Fitting a helical minibinder to a chagasin domain

A protein surface built of strands and loops poses a problem of exchange. Every group a binder covers must give up its water, and the binder has to offer something in return, whether a close hydrocarbon fit or a well-placed polar partner. We face that problem here with a Methanosarcina protein, the proteinase inhibitor I42 chagasin domain-containing protein.

The target sequence is: MQELEVLPPINAAVGEIFEISIPSNPSSTGYNCLLSEMPSCVYFVESTYVPDEPTIPGKGGTSNFKFVAVESGNGPIIFHSVKFSQPLDILEPTPMQQRFVIVE

We start from this 80-residue minibinder: SKEKEQFYERFMRTLEQVKSPEKREKFMQIFNEMIKLFDQVDEEFFEQVFDLFLKSVAVGNVEIAQMLLDQLKEEVKKNQ

Predicted complex (target, then binder):
């Protein structure tokens, strides 16, 4: 049994909009999901947070990250969970926080 | 200082990757506020936050950059 699973690559055409959704629960855990790295073949548009339903304090939700494929290329999109403490608590990326993208 | 000049150079080099004039202006405003706080917080903490700030600039994430500035401001309050 593998301890880490790698998600399949995202395949996008130049000009295509795509999203990456990551479960997150910042109100209960204090960790925010931060986009940390991306290849030059994509452009980050925005992120949004969608609480799970029913909306209950501490239940969590999904962080959505919207991108546009802007030229051919490939590379990893990497997120980290970060708690704003002193020192900052930066966790290693989970399998869901690492997504390879291929733009053709 | 030389340290502040190095932070400025790193920021400007990273800012070149940002194509949106609106985002560039917002990042510049945030950087100018952050650098004023350098002498008012622990140096190691500032460098940690600044490294994440540069990552936010590189990917064009103004919201996270602002959160990082707010965190520095919170730390300054603790030191008063």
């Amino acid at each position: 049994m593998q301890e880490l699973e790698v998600l399949p690559p995202i395949n996008a055409a130049v000009g295509e909009i795509f999203e990456i959704s990551i479960p997150s629960n910042p109100s209960s855990t204090g960790y925010n999901c931060l986009l940390s790295e991306m290849p030059s073949c994509v452009y980050f548009v925005e992120s949004t947070y969608v609480p799970d339903e029913p909306t209950i304090p501490g239940k969590g939700g999904t962080s959505n990250f919207k991108f546009v494929a802007v030229e051919s290329g490939n590379g990893p999109i990497i997120f980290h969970s970060v708690k704003f403490s002193q020192p900052l608590d930066i966790l290693e990326p989970t399998p869901m926080q690492q997504r390879f993208v291929i733009v053709e | 200082s030389k340290e502040k000049e190095q932070f400025y150079e790193r920021f400007m080099r990273t800012l070149e990757q940002v194509k949106s004039p609106e985002k560039r202006e917002k990042f510049m405003q945030i950087f100018n506020e952050m650098i004023k706080l350098f002498d008012q917080v622990d140096e190691e903490f500032f460098e940690q936050v600044f490294d994440l700030f540069l990552k936010s600039v590189a990917v064009g994430n103004v919201e996270i950059a602002q959160m990082l500035l707010d965190q520095l401001k919170e730390e300054v309050k603790k030191n008063q």

All structures here are computed, and every effect on binding is a call based on how a modelled interface scores, not a measurement. Each mutant carries one substitution in the binder and is compared with the working design, the best so far. The starting design has no reliable position on the target, so at first we cannot say what its residues touch.

We begin with M67→L, in the binder's fourth helix. Were the binder to take on this substitution, the predicted result would be essentially no change in binding. The position remains unresolved. Both side chains are hydrophobic and similar in size, which may explain the indifference.

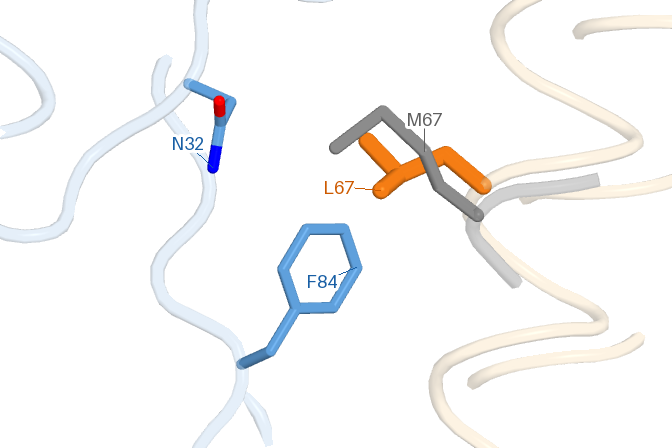
M67→L beside target N32 and F84, with the old side chain gray, the new one orange and target residues blue. These views use one predicted model apiece and draw its polar contacts as dashes; the text goes by what most predictions agree on, which may be fewer bonds.

Q48→L replaces an amide in the third helix with a hydrocarbon. Of the working design and this mutant, the better binder is predicted to be the working design. Leucine gives up side-chain hydrogen bonding, but with neither design reliably placed, we cannot tie the loss to a contact.

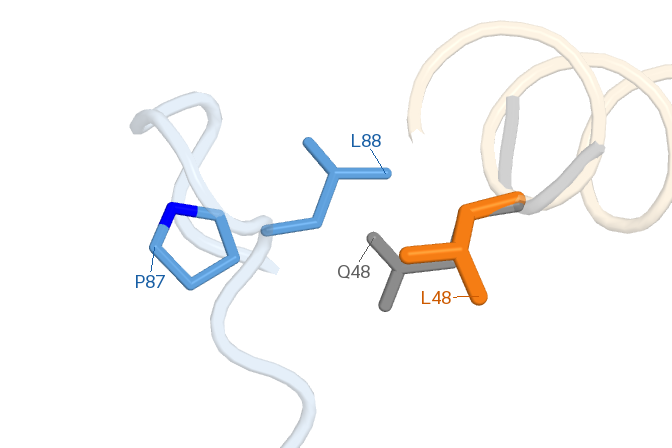
Q48→L with target P87 and L88.

At the same position, Q48→R introduces a long, positively charged side chain. This mutant probably binds worse, according to the prediction, and it too finds no settled placement. Neither hydrocarbon nor charge improves on glutamine, so its neutral amide may suit the spot.

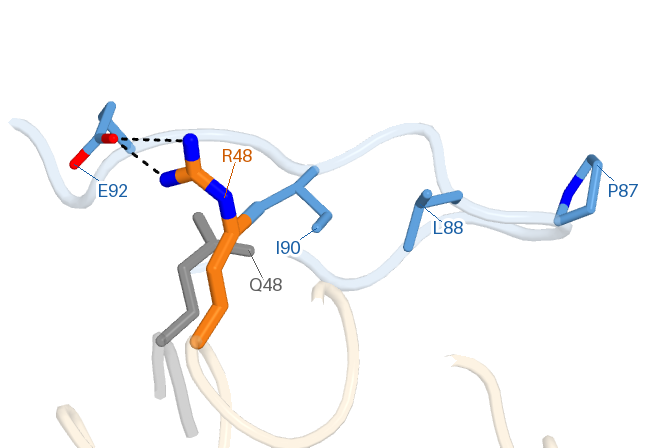
Q48→R with target P87, L88, I90 and E92.

K23→L takes a positive charge out of the second helix. In this mutant, modelled recognition of the target is poorer. There is still no dependable arrangement from which to read a cause, and we keep lysine.

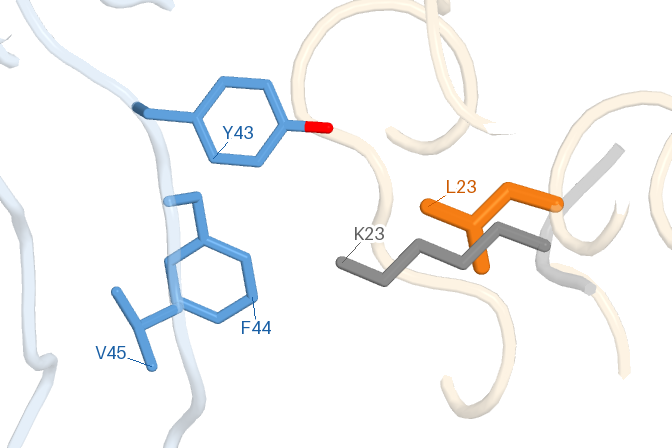
K23→L with target Y43, F44 and V45.

L68→M puts a more flexible, unbranched side chain into the fourth helix. It may leave the binder about equally potent, on the computed comparison. Hydrophobic character is preserved, the placement stays uncertain, and leucine remains.

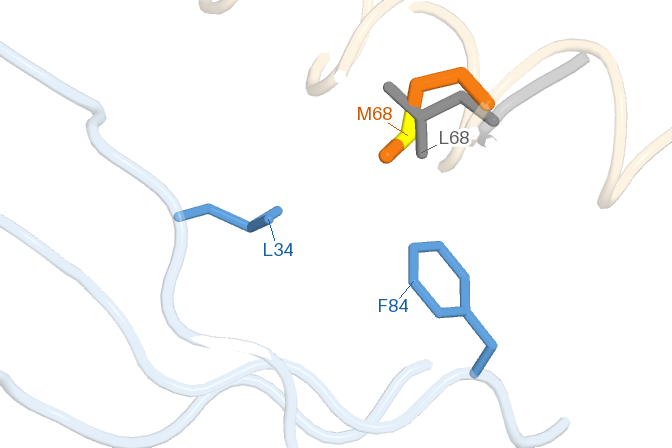
L68→M with target L34 and F84.

N61→D turns an amide into a carboxylate in the loop between the third and fourth helices. Bearing this substitution, the binder is predicted to bind more strongly. The complex now takes a definite arrangement, with D61 against target F44. A phenyl ring is no obvious partner for a negative charge, so that contact hardly explains the gain; aspartate may instead steady the loop or the start of the following helix. D61 enters the working design.

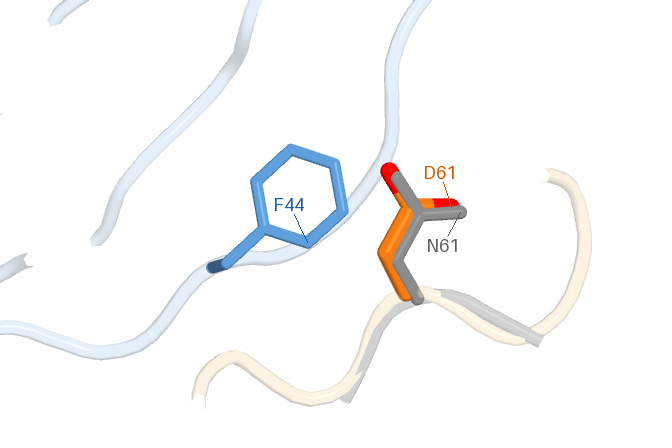
N61→D with target F44.

Now we can see what a residue touches before replacing it. V59→P alters a valine at the end of the third helix that rests on target L35, E37 and M38. Were the binder to adopt proline here, we would expect a loss of binding. The mutant can no longer be placed reliably. Proline lacks a backbone NH and probably distorts the helix end that presents this contact.

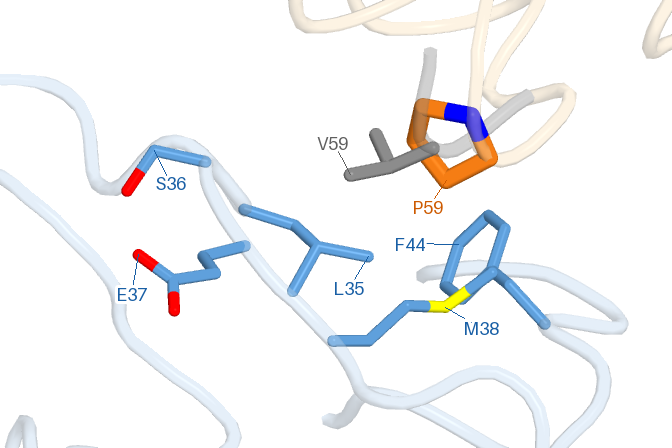
V59→P with target L35, S36, E37, M38 and F44.

G60→D changes the neighbouring loop glycine, which only grazes target F44. Between the two designs, the prediction favours the working design. The defined arrangement disappears again. The turn may need the backbone freedom of glycine, or may tolerate a second acid beside D61 poorly.

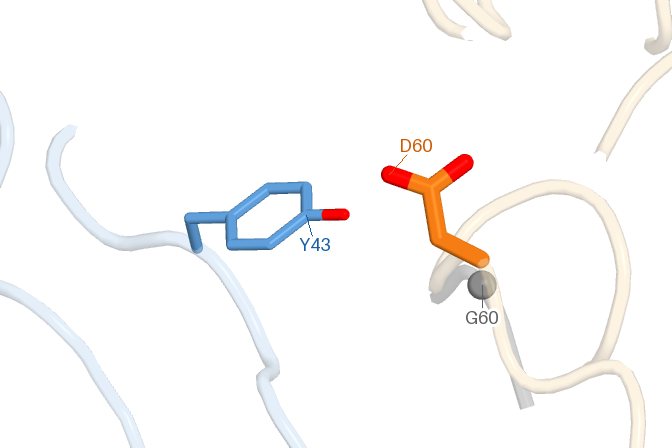
G60→D with target Y43.

D42→L falls in the loop before the third helix, where aspartate just brushes target Q86. The mutant probably binds about equally well in the model. Leucine makes the same glancing contact, suggesting that this position is too peripheral for its chemistry to matter much. D42 stays.

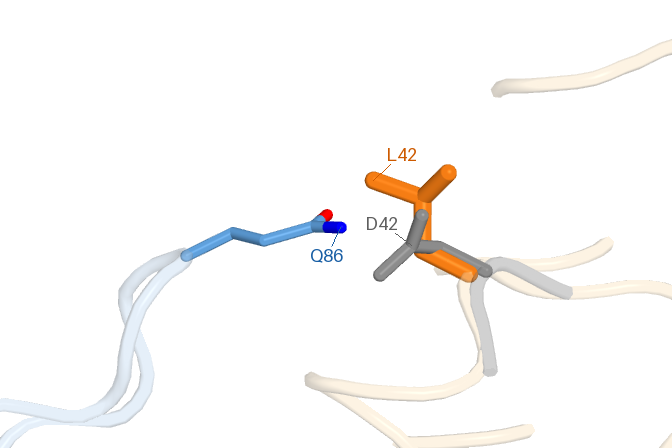
D42→L with target Q86.

We return to M67→L, now with the methionine lying against target N32 and F84. Computed recognition of the target is intact, though no better. Leucine reaches the same residues, so either medium-sized hydrophobic side chain seems to serve, and we retain methionine.

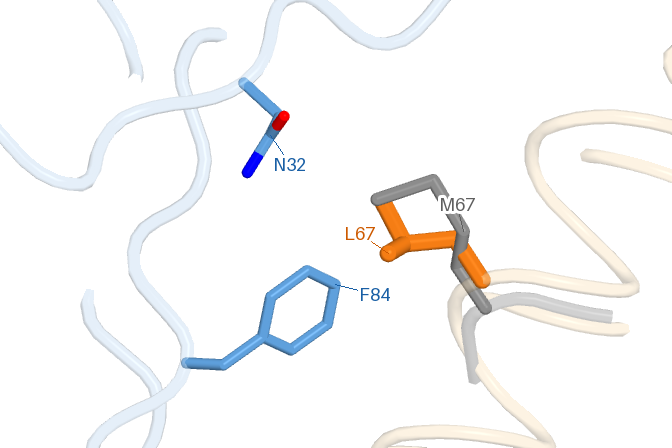
M67→L with target N32 and F84.

L52→Q changes a third-helix leucine that nestles against target V82 and L88. This may render the binder far less potent, as the predicted drop is large. No trustworthy placement survives. The likely reason is that an amide, stripped of its water, finds nothing to hydrogen bond with among these aliphatic side chains.

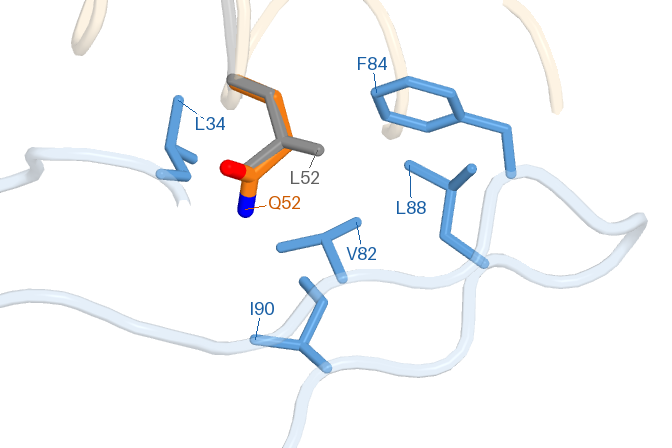
L52→Q, laid onto the earlier design's pose, with target L34, V82, F84, L88 and I90.

Q71→F replaces a fourth-helix glutamine that lies against target F84. With this substitution, the binder is predicted to bind far more strongly. The ring keeps F84 and also reaches target S85 and L88, while binder F45 loses its contact with L88. A broad nonpolar face probably covers this greasy loop much better than an amide can. We carry F71 forward.

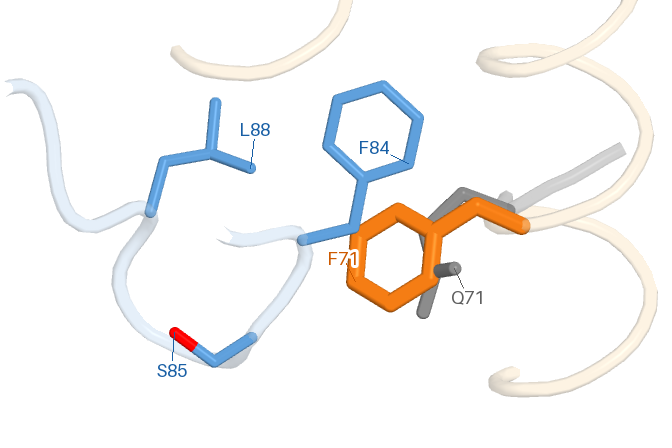
Q71→F with target F84, S85 and L88.

F45→Y adds a hydroxyl to a third-helix ring that touches target Q86. Were the binder to take it on, the computed result would be weaker binding. Yet tyrosine hydrogen bonds to the backbone of target S85 and lies along S85, Q86, P87 and L88. The contacts alone do not explain the loss; perhaps the new bond fails to repay the cost of taking the hydroxyl out of water.

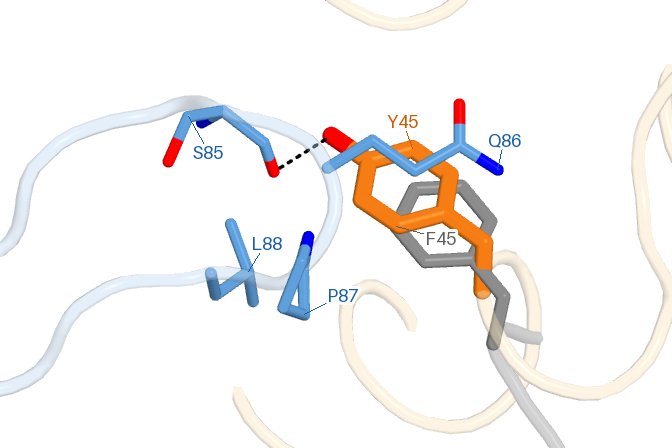
F45→Y with target S85, Q86, P87 and L88.

L68→H puts an imidazole where leucine leans on target F84. Of the two designs, the working design is the better predicted binder, by a wide margin. The mutant has no secure position on the target. A polar, rigid ring probably fits badly in a space that accommodates leucine and, earlier, tolerated methionine.

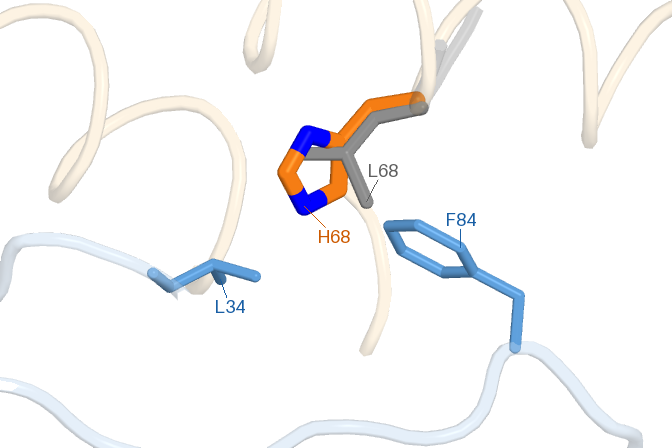
L68→H with target L34 and F84.

L68→I replaces that same leucine, still against target F84, with its isomer. This mutant probably binds better, by the computed comparison. Its partner remains F84, so no new contact accounts for the gain. Moving the branch closer to the backbone may give a snugger fit while preserving hydrophobicity. I68 joins the working design.

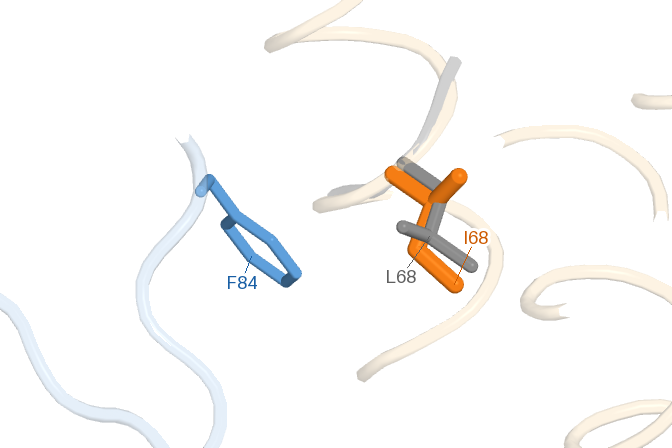
L68→I with target F84.

K23→H revisits the second helix, where lysine now hydrogen bonds to the backbone of target F44 and V45. In this mutant, predicted recognition of the target is better. Histidine gives up those bonds and merely skims target Y43, so the contacts leave the gain unexplained. Since leucine did worse on the starting design, simply removing the charge is a doubtful explanation. We keep H23.

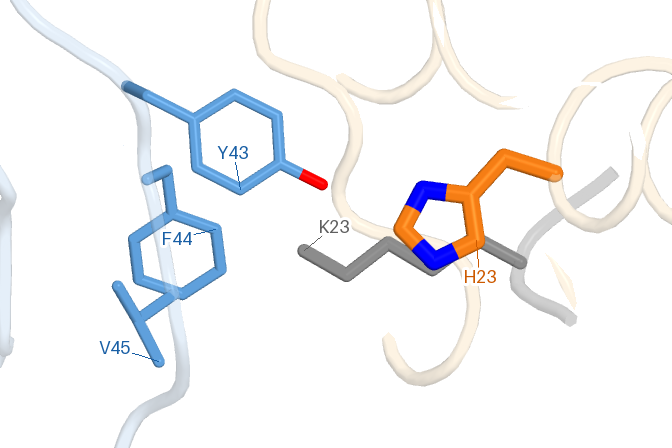
K23→H with target Y43, F44 and V45.

F71→E puts a carboxylate in place of the ring that spans target F84, S85 and L88. The prediction is that this renders the binder far less potent. Glutamate retains only F84, and the interface shifts. Binder F45 picks up target L88, binder L52 meets target F84, and binder M67 meets target N32, while binder F45 and Q48 both lose target P87. As with glutamine, a polar side chain seems a poor cover for this patch.

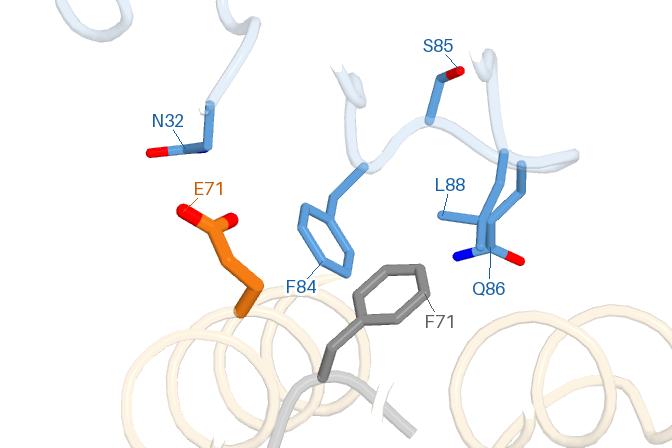
F71→E with target N32, F84, S85, Q86 and L88.

We try F45→Y on the present working design, where phenylalanine contacts target Q86 and P87. Bearing this substitution, the binder is expected to bind less strongly. Tyrosine again bonds to the backbone of target S85 and touches S85, Q86 and P87. Meanwhile, binder F71 loses target L88, and binder E75 loses its hydrogen bond to target Q86. Making room for the hydroxyl may disturb its neighbours.

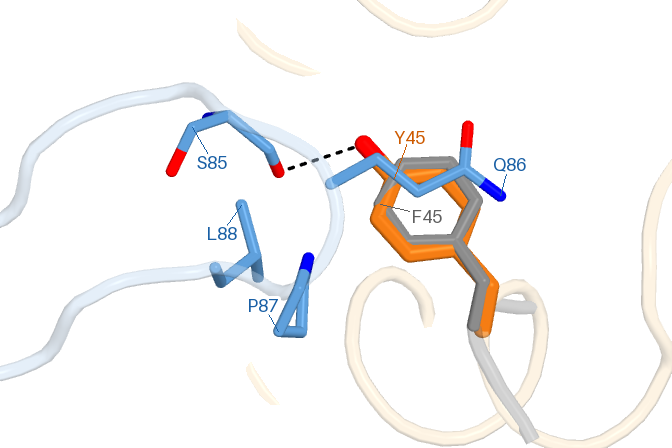
F45→Y with target S85, Q86, P87 and L88.

The best design overall therefore carries K23→H/N61→D/L68→I/Q71→F. It is predicted to bind far better than the start, with a confidently modelled interface.

Its sequence is: SKEKEQFYERFMRTLEQVKSPEHREKFMQIFNEMIKLFDQVDEEFFEQVFDLFLKSVAVGDVEIAQMILDFLKEEVKKNQ

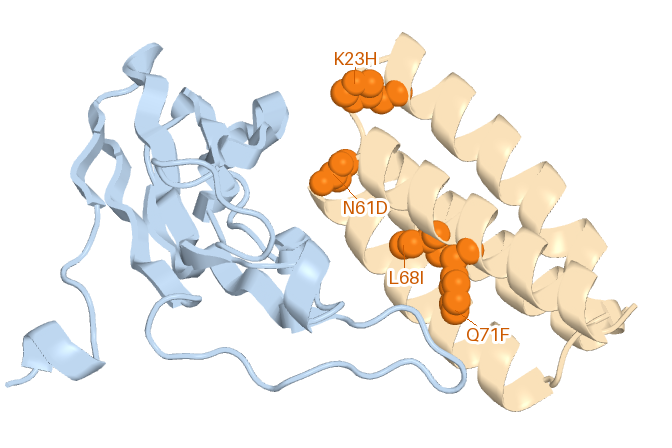
The final complex, with the target pale blue, the binder pale orange and the side chains that differ from the start as orange spheres.

So what does this target want? The predictions favour a hydrophobic face, supplied by the binder's third and fourth helices, over target L34, V82, F84 and L88. Binder position 52 does well with leucine and 71 with an aromatic ring. Against target F84, position 68 prefers isoleucine, while 67 accepts methionine or leucine. Binder V49 and I64 complete this face, on target L88 and L34 respectively, though neither was varied.

Around that core, the predictions favour phenylalanine at binder position 45, against target Q86 and P87, and glutamine at 48, which in the final model lies on target P87 and L88 and hydrogen bonds to the L88 backbone. Binder E75, also unvaried, bonds to target Q86. On the other side, binder V59 rests along target L35 through M38, followed by glycine at 60 and by aspartate at 61 against target F44. Histidine is favoured at 23, for reasons that remain unclear.

The predictions disfavour polar or charged side chains at binder positions 52, 68 and 71, proline at 59, aspartate at 60 and tyrosine at 45. They also warn us against judging by hydrogen bonds alone, since one mutant gains such a bond and fares worse, while another surrenders its bonds and fares better.